# Mutations of a nanobody directed at bacterial acyl carrier protein

The target is a bacterial acyl carrier protein, with the sequence: MDRNEIFEKVKKVFVEEFELDGNQIKKESHIFEELGLDSLDSVDLIVALEKEFNFKIDRAKDGPVITQIRTIEDILNYIESKKQSL

The starting nanobody, numbered sequentially rather than by an antibody scheme, is: EVKLVESGGGLVQPGGSLRLSCAASGSIFRYLDMGWYRQTPGKQRDLVADITTDGSTNYGDSVKGRFTISRDNTKNTVYLQMNSLKPEDTAVYYCYGELYFGLEYWGQGTQVTVSS

Predicted structure:
């Protein structure tokens, strides 16, 4: 799965879970400050990403990376890293 | 919004025991890594204990063997059982929760005083 496919799937998650306009979602978009997600949305986002990409978050291993995620691009980087580890 | 409420603090003699509780609001408790920090005036908050969503525990060196952290997902509550208390354990104890993306939640703190 290439990066463009990952981006389109991530965009789909945001549009479907949070009723966002797909046109406002860019790779540089900030998840909380620009796209307007709150803290409770963070759980729904993770659950939706795990389902879309068929993986489970390992907080013991991935915690430091996840705490630094701020943008859509950071999500793409994380998903790519999970693909490479599998 | 996640809200954390501590209870169970108080005054206790050296060698005594207390049980702290921290109740979390909302349906997301099972997604929180939870823990306790403590702070004395003029110092940084120190980790006392934490417990992950899957139940793994970690303790500060000064409390190992004396304190036990546990969680009850049916009551949305984390507990800190504090045994063999010493005057050095006197502090404000803060409940702490962490969600994904480094989102942090803190309680208001509960005073624990260990004194004769």
């Amino acid at each position: 799965m290439d990066r463009n496919e990952i981006f389109e799937k991530v965009k789909k998650v945001f549009v479907e879970e949070f009723e966002l306009d797909g046109n406002q979602i860019k790779k540089e978009s900030h998840i909380f400050e620009e796209l307007g997600l709150d803290s409770l949305d963070s759980v729904d986002l993770i659950v939706a990403l795990e389902k879309e990409f068929n993986f489970k978050i390992d907080r013991a291993k991935d915690g430091p990376v996840i705490t630094q995620i701020r943008t859509i691009e950071d999500i793409l980087n994380y998903i790519e890293s999970k693909k490479q580890s599998l | 919004e996640v809200k954390l409420v501590e209870s169970g603090g108080g005054l206790v003699q050296p060698g005594g025991s207390l049980r702290l509780s921290c109740a979390a609001s909302g349906s997301i408790f099972r997604y929180l890594d939870m823990g306790w920090y403590r702070q004395t005036p003029g110092k940084q908050r120190d980790l006392v204990a934490d417990i992950t969503t899957d139940g793994s525990t970690n303790y500060g060196d000064s409390v190992k063997g004396r304190f036990t952290i546990s969680r009850d997902n049916t009551k949305n509550t984390v507990y800190l059982q504090m045994n063999s208390l010493k005057p050095e354990d006197t502090a404000v104890y803060y409940c702490y929760g962490e969600l994904y993306f480094g989102l942090e939640y803190w309680g208001q703190g509960t005073q624990v005083t260990v004194s004769s």

All structures and effects on binding described here are computed predictions, not measurements.

## 1. Y100W

Consider Y100W, in CDR3 of the nanobody. Relative to the starting sequence, which serves as the first working design, predicted affinity is lowered. Y100 lies against target residues V43, I46 and R59, whereas the tryptophan variant cannot be placed with confidence. The larger ring may fit this surface less well, and tyrosine is kept.

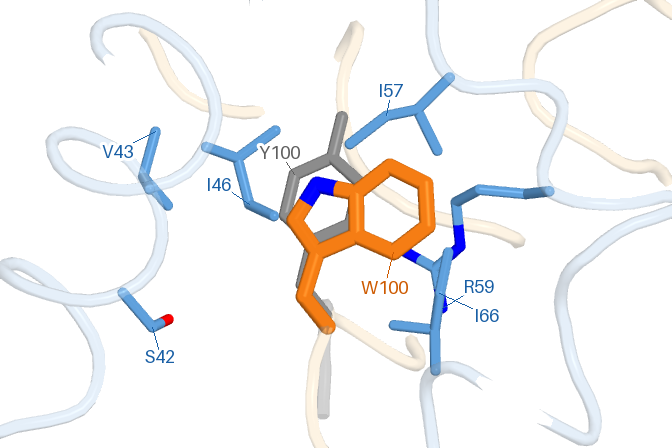
Y100W, with the old side chain in gray, the new one in orange, and target residues including V43, I46 and R59 in blue. These views use one predicted model apiece and draw its polar contacts as dashes; only those that persist from model to model count as bonds in the text.

## 2. L99D

As a result of L99D, also in CDR3, much of the predicted affinity is lost. The leucine rests on S39 and V43 in a helical part of the target, and no reliable binding mode emerges with aspartate. Burying a carboxylate against valine would cost hydration with little in return, a plausible reason for the loss. L99 stays.

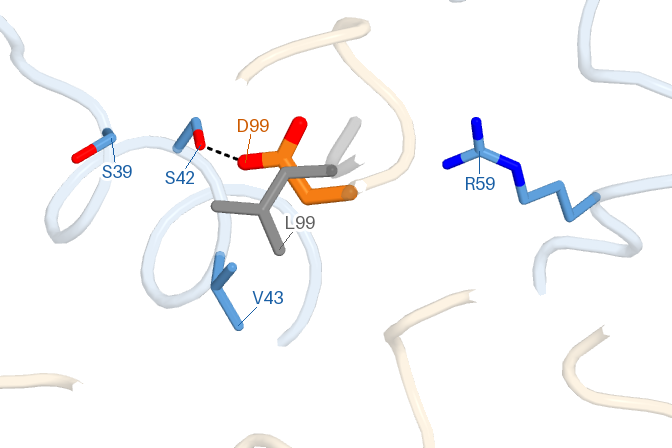
L99D beside target residues S39, S42, V43 and R59.

## 3. F101Y

Built from the working design, the F101Y variant is predicted to be a far weaker binder. F101 of CDR3 nestles among target residues F32, S42, L45, I46 and I69, a largely hydrophobic group. The variant's placement is uncertain, but since tyrosine adds only a hydroxyl, the site probably lacks either the room or a polar partner for it. The mutation is discarded.

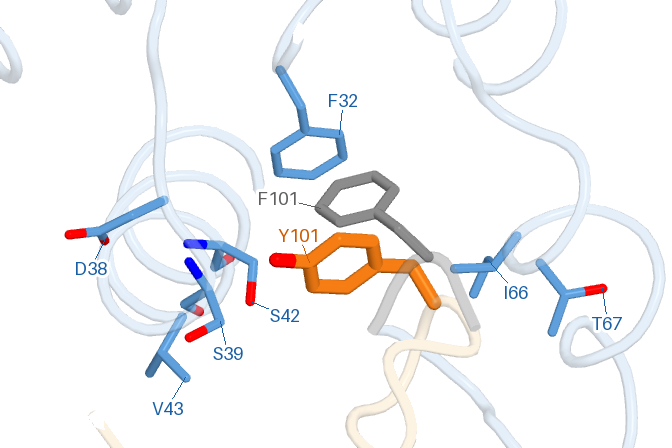
F101Y superimposed on the earlier design's pose, with target residues including F32, S42 and I66.

## 4. L103Q

Modelling suggests that the binder gains affinity upon L103Q. This CDR3 leucine makes nonpolar contact with the target's F32 and S39, which glutamine exchanges for a hydrogen bond to the target's S42. An amide seems better suited than a hydrocarbon to a position facing serine hydroxyls. L103Q enters the working design.

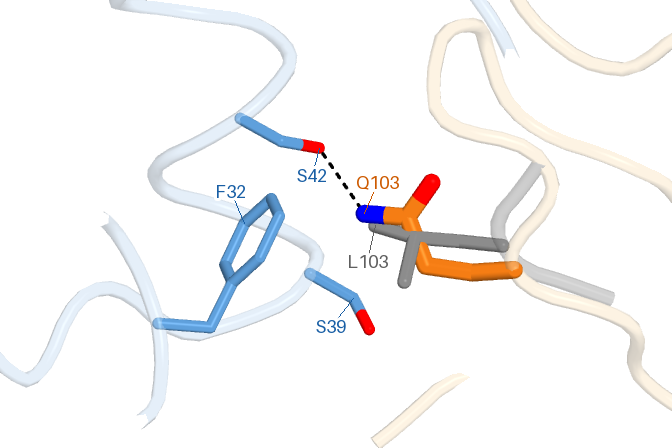
L103Q with target residues F32, S39 and S42.

## 5. D33T

The predicted consequence of D33T, in CDR1, is a loss of binding. Aspartate forms a salt bridge with the target's R59, while threonine offers only a hydrogen bond. The backbone of binder residue L99 also gains a hydrogen bond to that arginine, but these neutral interactions apparently do not make up for the charge pair. D33 is retained.

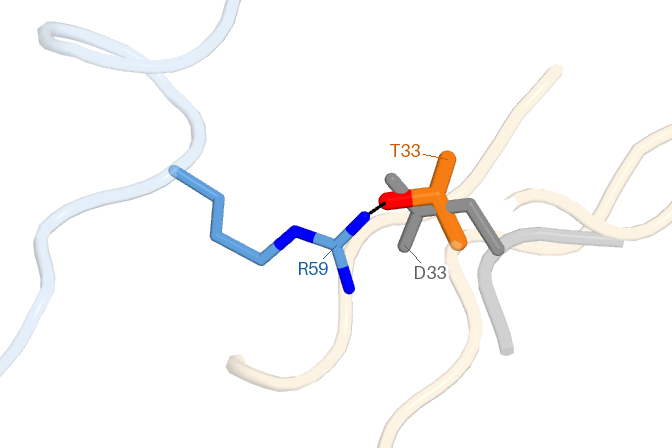
D33T next to target residue R59.

## 6. F101L

With F101L, predicted affinity falls far below that of the working design. The phenylalanine at this stage touches the target's I66 as well as F32, S42, L45, I46 and I69, and the leucine variant yields no dependable model of the complex. Hydrophobicity alone thus seems insufficient, perhaps because a smaller, branched side chain cannot fill the space of a flat ring. F101 stays.

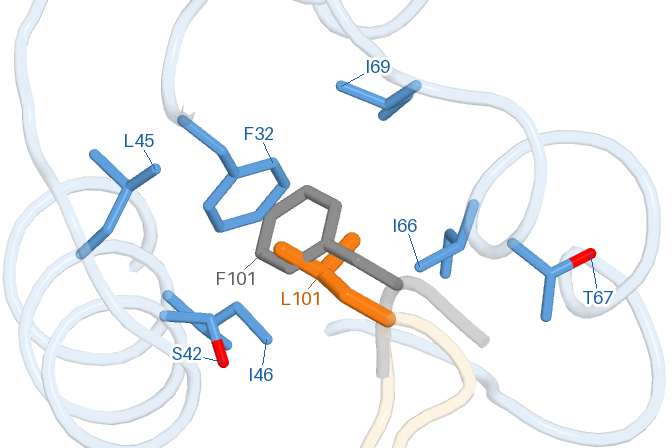
F101L among target residues including F32, L45, I46, I66 and I69.

## 7. T53S

As a result of T53S, in CDR2, predicted affinity is neither appreciably gained nor lost. Threonine and serine both only graze the target's R59, so the missing methyl group probably matters little. Elsewhere, binder residue I28 picks up a contact with the target's V43, without evident benefit. The working design keeps T53.

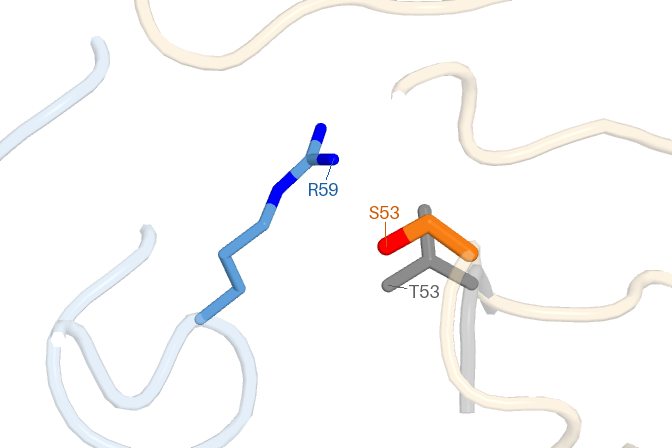
T53S and target residue R59.

## 8. F101E

The F101E variant is expected to bind much more weakly than the working design. It replaces the ring that sits among the target's F32, L45, I46, I66 and I69 with a charged group, and its bound arrangement is unresolved. Such nonpolar surroundings would do little to compensate a carboxylate for lost water. The mutation is not adopted.

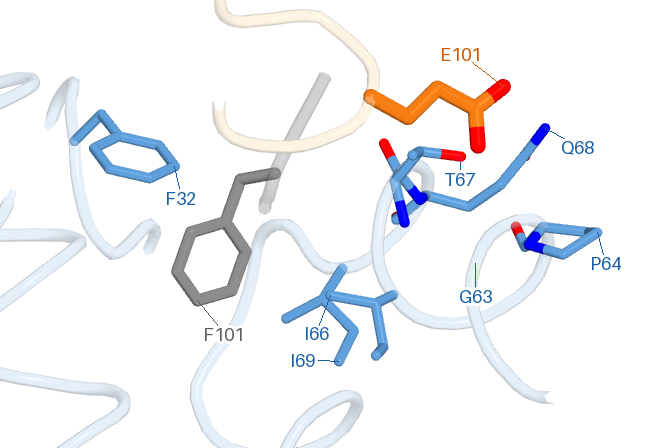
F101E superimposed on the earlier design's pose, with target residues including F32, I66, T67 and I69.

## 9. Y31H

Upon Y31H, in CDR1, the modelled binder gains affinity. Tyrosine and histidine both lean on the target's V43 and make a backbone hydrogen bond to its R59, so the contacts do not explain the gain. They do suggest that a smaller ring is enough at this position. Y31H joins L103Q in the working design.

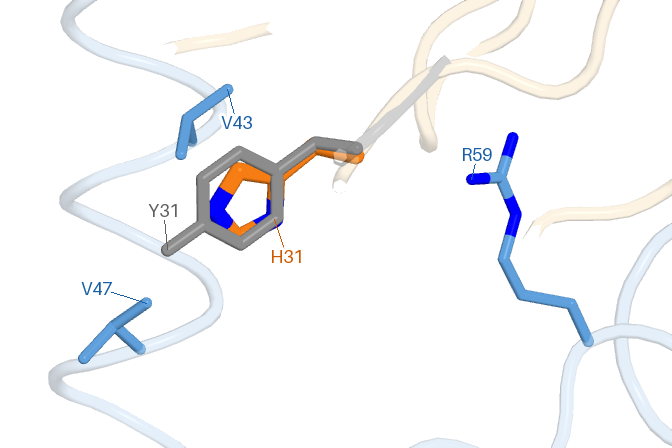
Y31H with target residues V43, V47 and R59.

## 10. G102M

For G102M, in CDR3, the computed consequence is a large loss of binding. Glycine merely brushes T67 of the target, and with methionine the complex cannot be modelled reliably. A long side chain may crowd the interface or distort the loop beside the binder's F101. Glycine is kept.

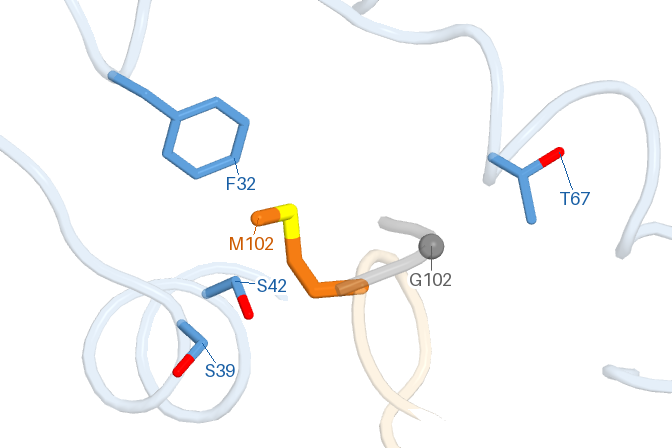
G102M near target residues F32, S39, S42 and T67.

## 11. G102S

Consider G102S at the same position. Relative to the working design, predicted affinity is sharply lowered. No trustworthy placement is found, and glycine's marginal contact with the target's T67 cannot account for so large an effect. Since a small polar residue fares badly alongside a large nonpolar one, the loop may need a backbone conformation, or a close approach, that only glycine allows. G102 remains.

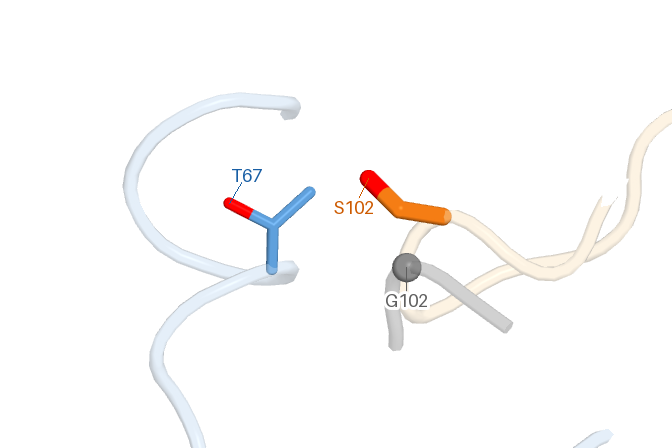
G102S beside target residue T67.

## 12. Y105R

As a result of Y105R, in CDR3, a great deal of predicted affinity is lost. Tyrosine forms a hydrogen bond to the target's S39, while the contacts of arginine cannot be assigned with confidence. Arginine can also donate hydrogen bonds, so its charge, length or flexibility is the likelier difficulty. The working design is unchanged.

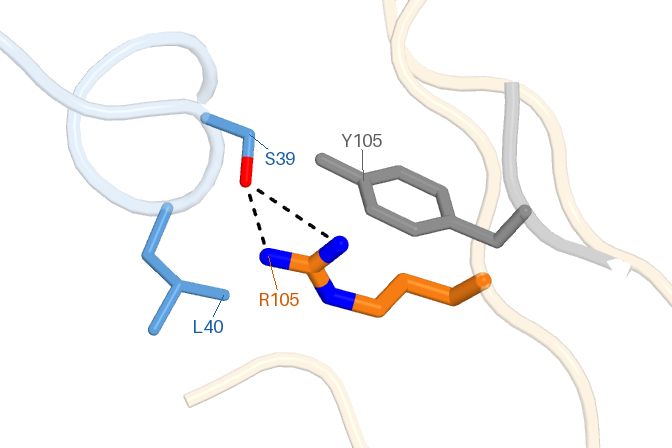
Y105R with target residues S39 and L40.

## 13. Y100F

Made from the working design, the Y100F variant is by far the weaker binder in prediction. Y100 now lies against target residues I46, I57 and R59, and phenylalanine keeps the same partners, so the contacts leave the loss unexplained. The hydroxyl appears to matter, although no hydrogen bond to the target is identified for it. Tyrosine is retained.

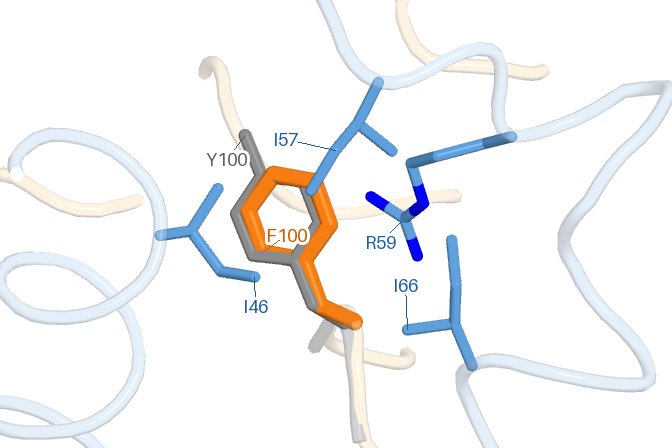
Y100F among target residues I46, I57, R59 and I66.

## 14. H31R

Modelling indicates that the binder loses much of its affinity upon H31R. Histidine contacts the target's V43 and makes a backbone hydrogen bond to its R59, but the arginine variant settles into no convincing orientation. A positive charge so near the target's R59 could be repelled, and a flexible chain may cover valine less well than a ring. H31 stays.

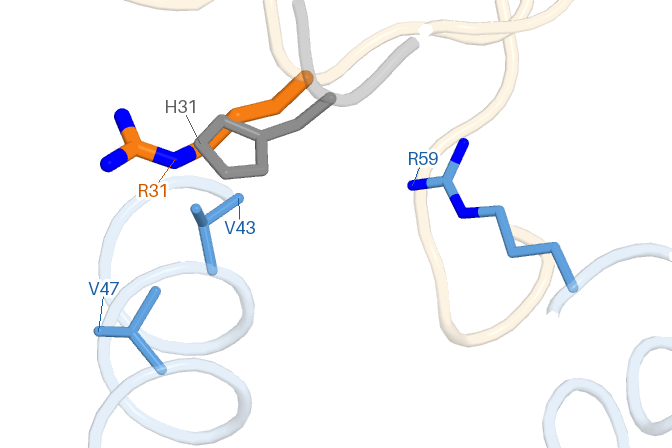
H31R alongside target residues V43, V47 and R59.

## 15. H31W

The predicted effect of H31W on complex formation is a loss. Tryptophan preserves the contact with the target's V43 and the backbone hydrogen bond to R59, and it also reaches the target's V47. These contacts give no reason for the decline, though the bulkier ring may carry a steric cost. Touching more of the target does not in itself improve a design, and histidine is kept.

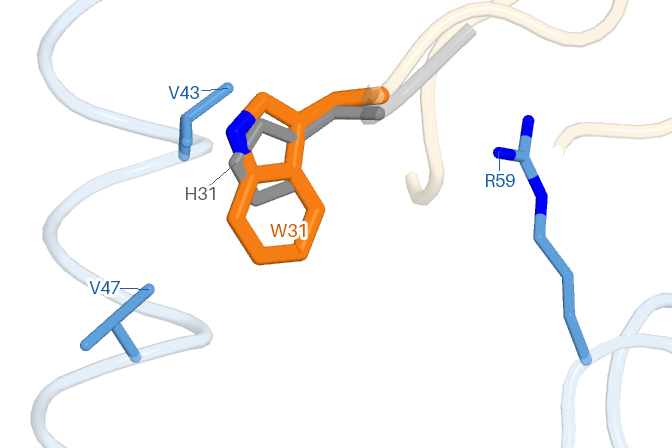
H31W facing target residues V43, V47 and R59.

## 16. Y105H

Consider Y105H. Relative to the working design, predicted affinity is raised. Histidine maintains the hydrogen bond that tyrosine makes to the target's S39, so no new contact accounts for the improvement. Taken with the arginine result, this suggests that the position suits a polar ring, preferably a compact one. Y105H is carried forward.

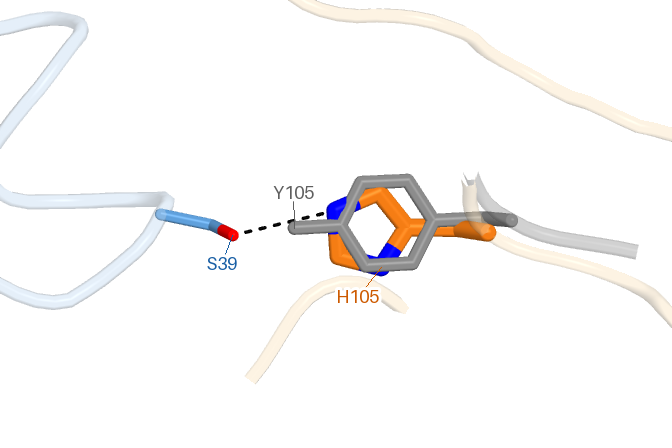
Y105H next to target residue S39.

## 17. Y100K

As a result of Y100K, predicted affinity drops steeply. Tyrosine rests against the target's I46, I57 and R59, whereas the position of the lysine variant is uncertain. Lysine lacks a broad face for the isoleucines and would bring positive charge toward the arginine, either of which could contribute. Y100 is kept.

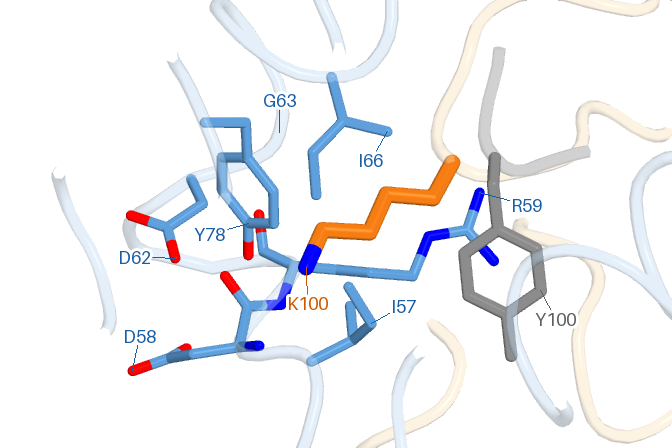
Y100K superimposed on the earlier design's pose, with target residues including I57, R59, D62 and I66.

## The resulting design and the preferences of the target

The best design overall is design 16, which combines Y31H, L103Q and Y105H. It is predicted to bind far better than the starting nanobody, and its interface is modelled with moderate confidence.

Its sequence is: EVKLVESGGGLVQPGGSLRLSCAASGSIFRHLDMGWYRQTPGKQRDLVADITTDGSTNYGDSVKGRFTISRDNTKNTVYLQMNSLKPEDTAVYYCYGELYFGQEHWGQGTQVTVSS

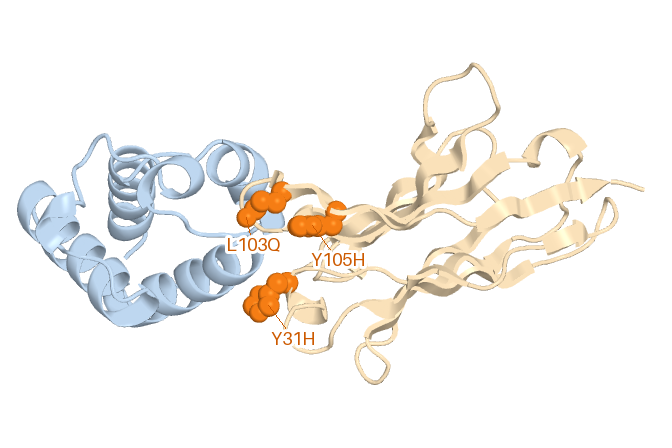
The whole final complex, with the target in pale blue, the binder in pale orange, and the side chains changed by Y31H, L103Q and Y105H as orange spheres.

The predictions favor a binder whose CDR3 covers the target's hydrophobic surface with closely fitting side chains. Binder residue F101 is central, lying among the target's F32, S42, L45, I46, I66 and I69, and a hydroxylated ring, an aliphatic chain and an acid are all strongly disfavored in its place. Beside it, the binder does best with leucine at 99 against the target's S39 and V43, tyrosine at 100 against the target's I46, I57 and R59, and glycine at 102.

Around this core, the predictions favor polar partners for the target's arginine and serines. Its R59 is held by a salt bridge from binder residue D33 and by backbone hydrogen bonds involving H31, E98 and L99. Glutamine at binder position 103 pairs with the target's S42, and histidine at 105 with its S39. In CDR1, a compact histidine at 31 covers the target's V43, while I28, which is not varied here, rests on the target's L40.

The changes to avoid, on these predictions, are charges at binder positions 99 to 101, arginine at 31 or 105, tryptophan at 31 or 100, a side chain at 102, and removal of either the D33 carboxylate or the Y100 hydroxyl. The favored binder leaves the hydrophobic core and salt bridge intact and places moderately sized polar side chains around them.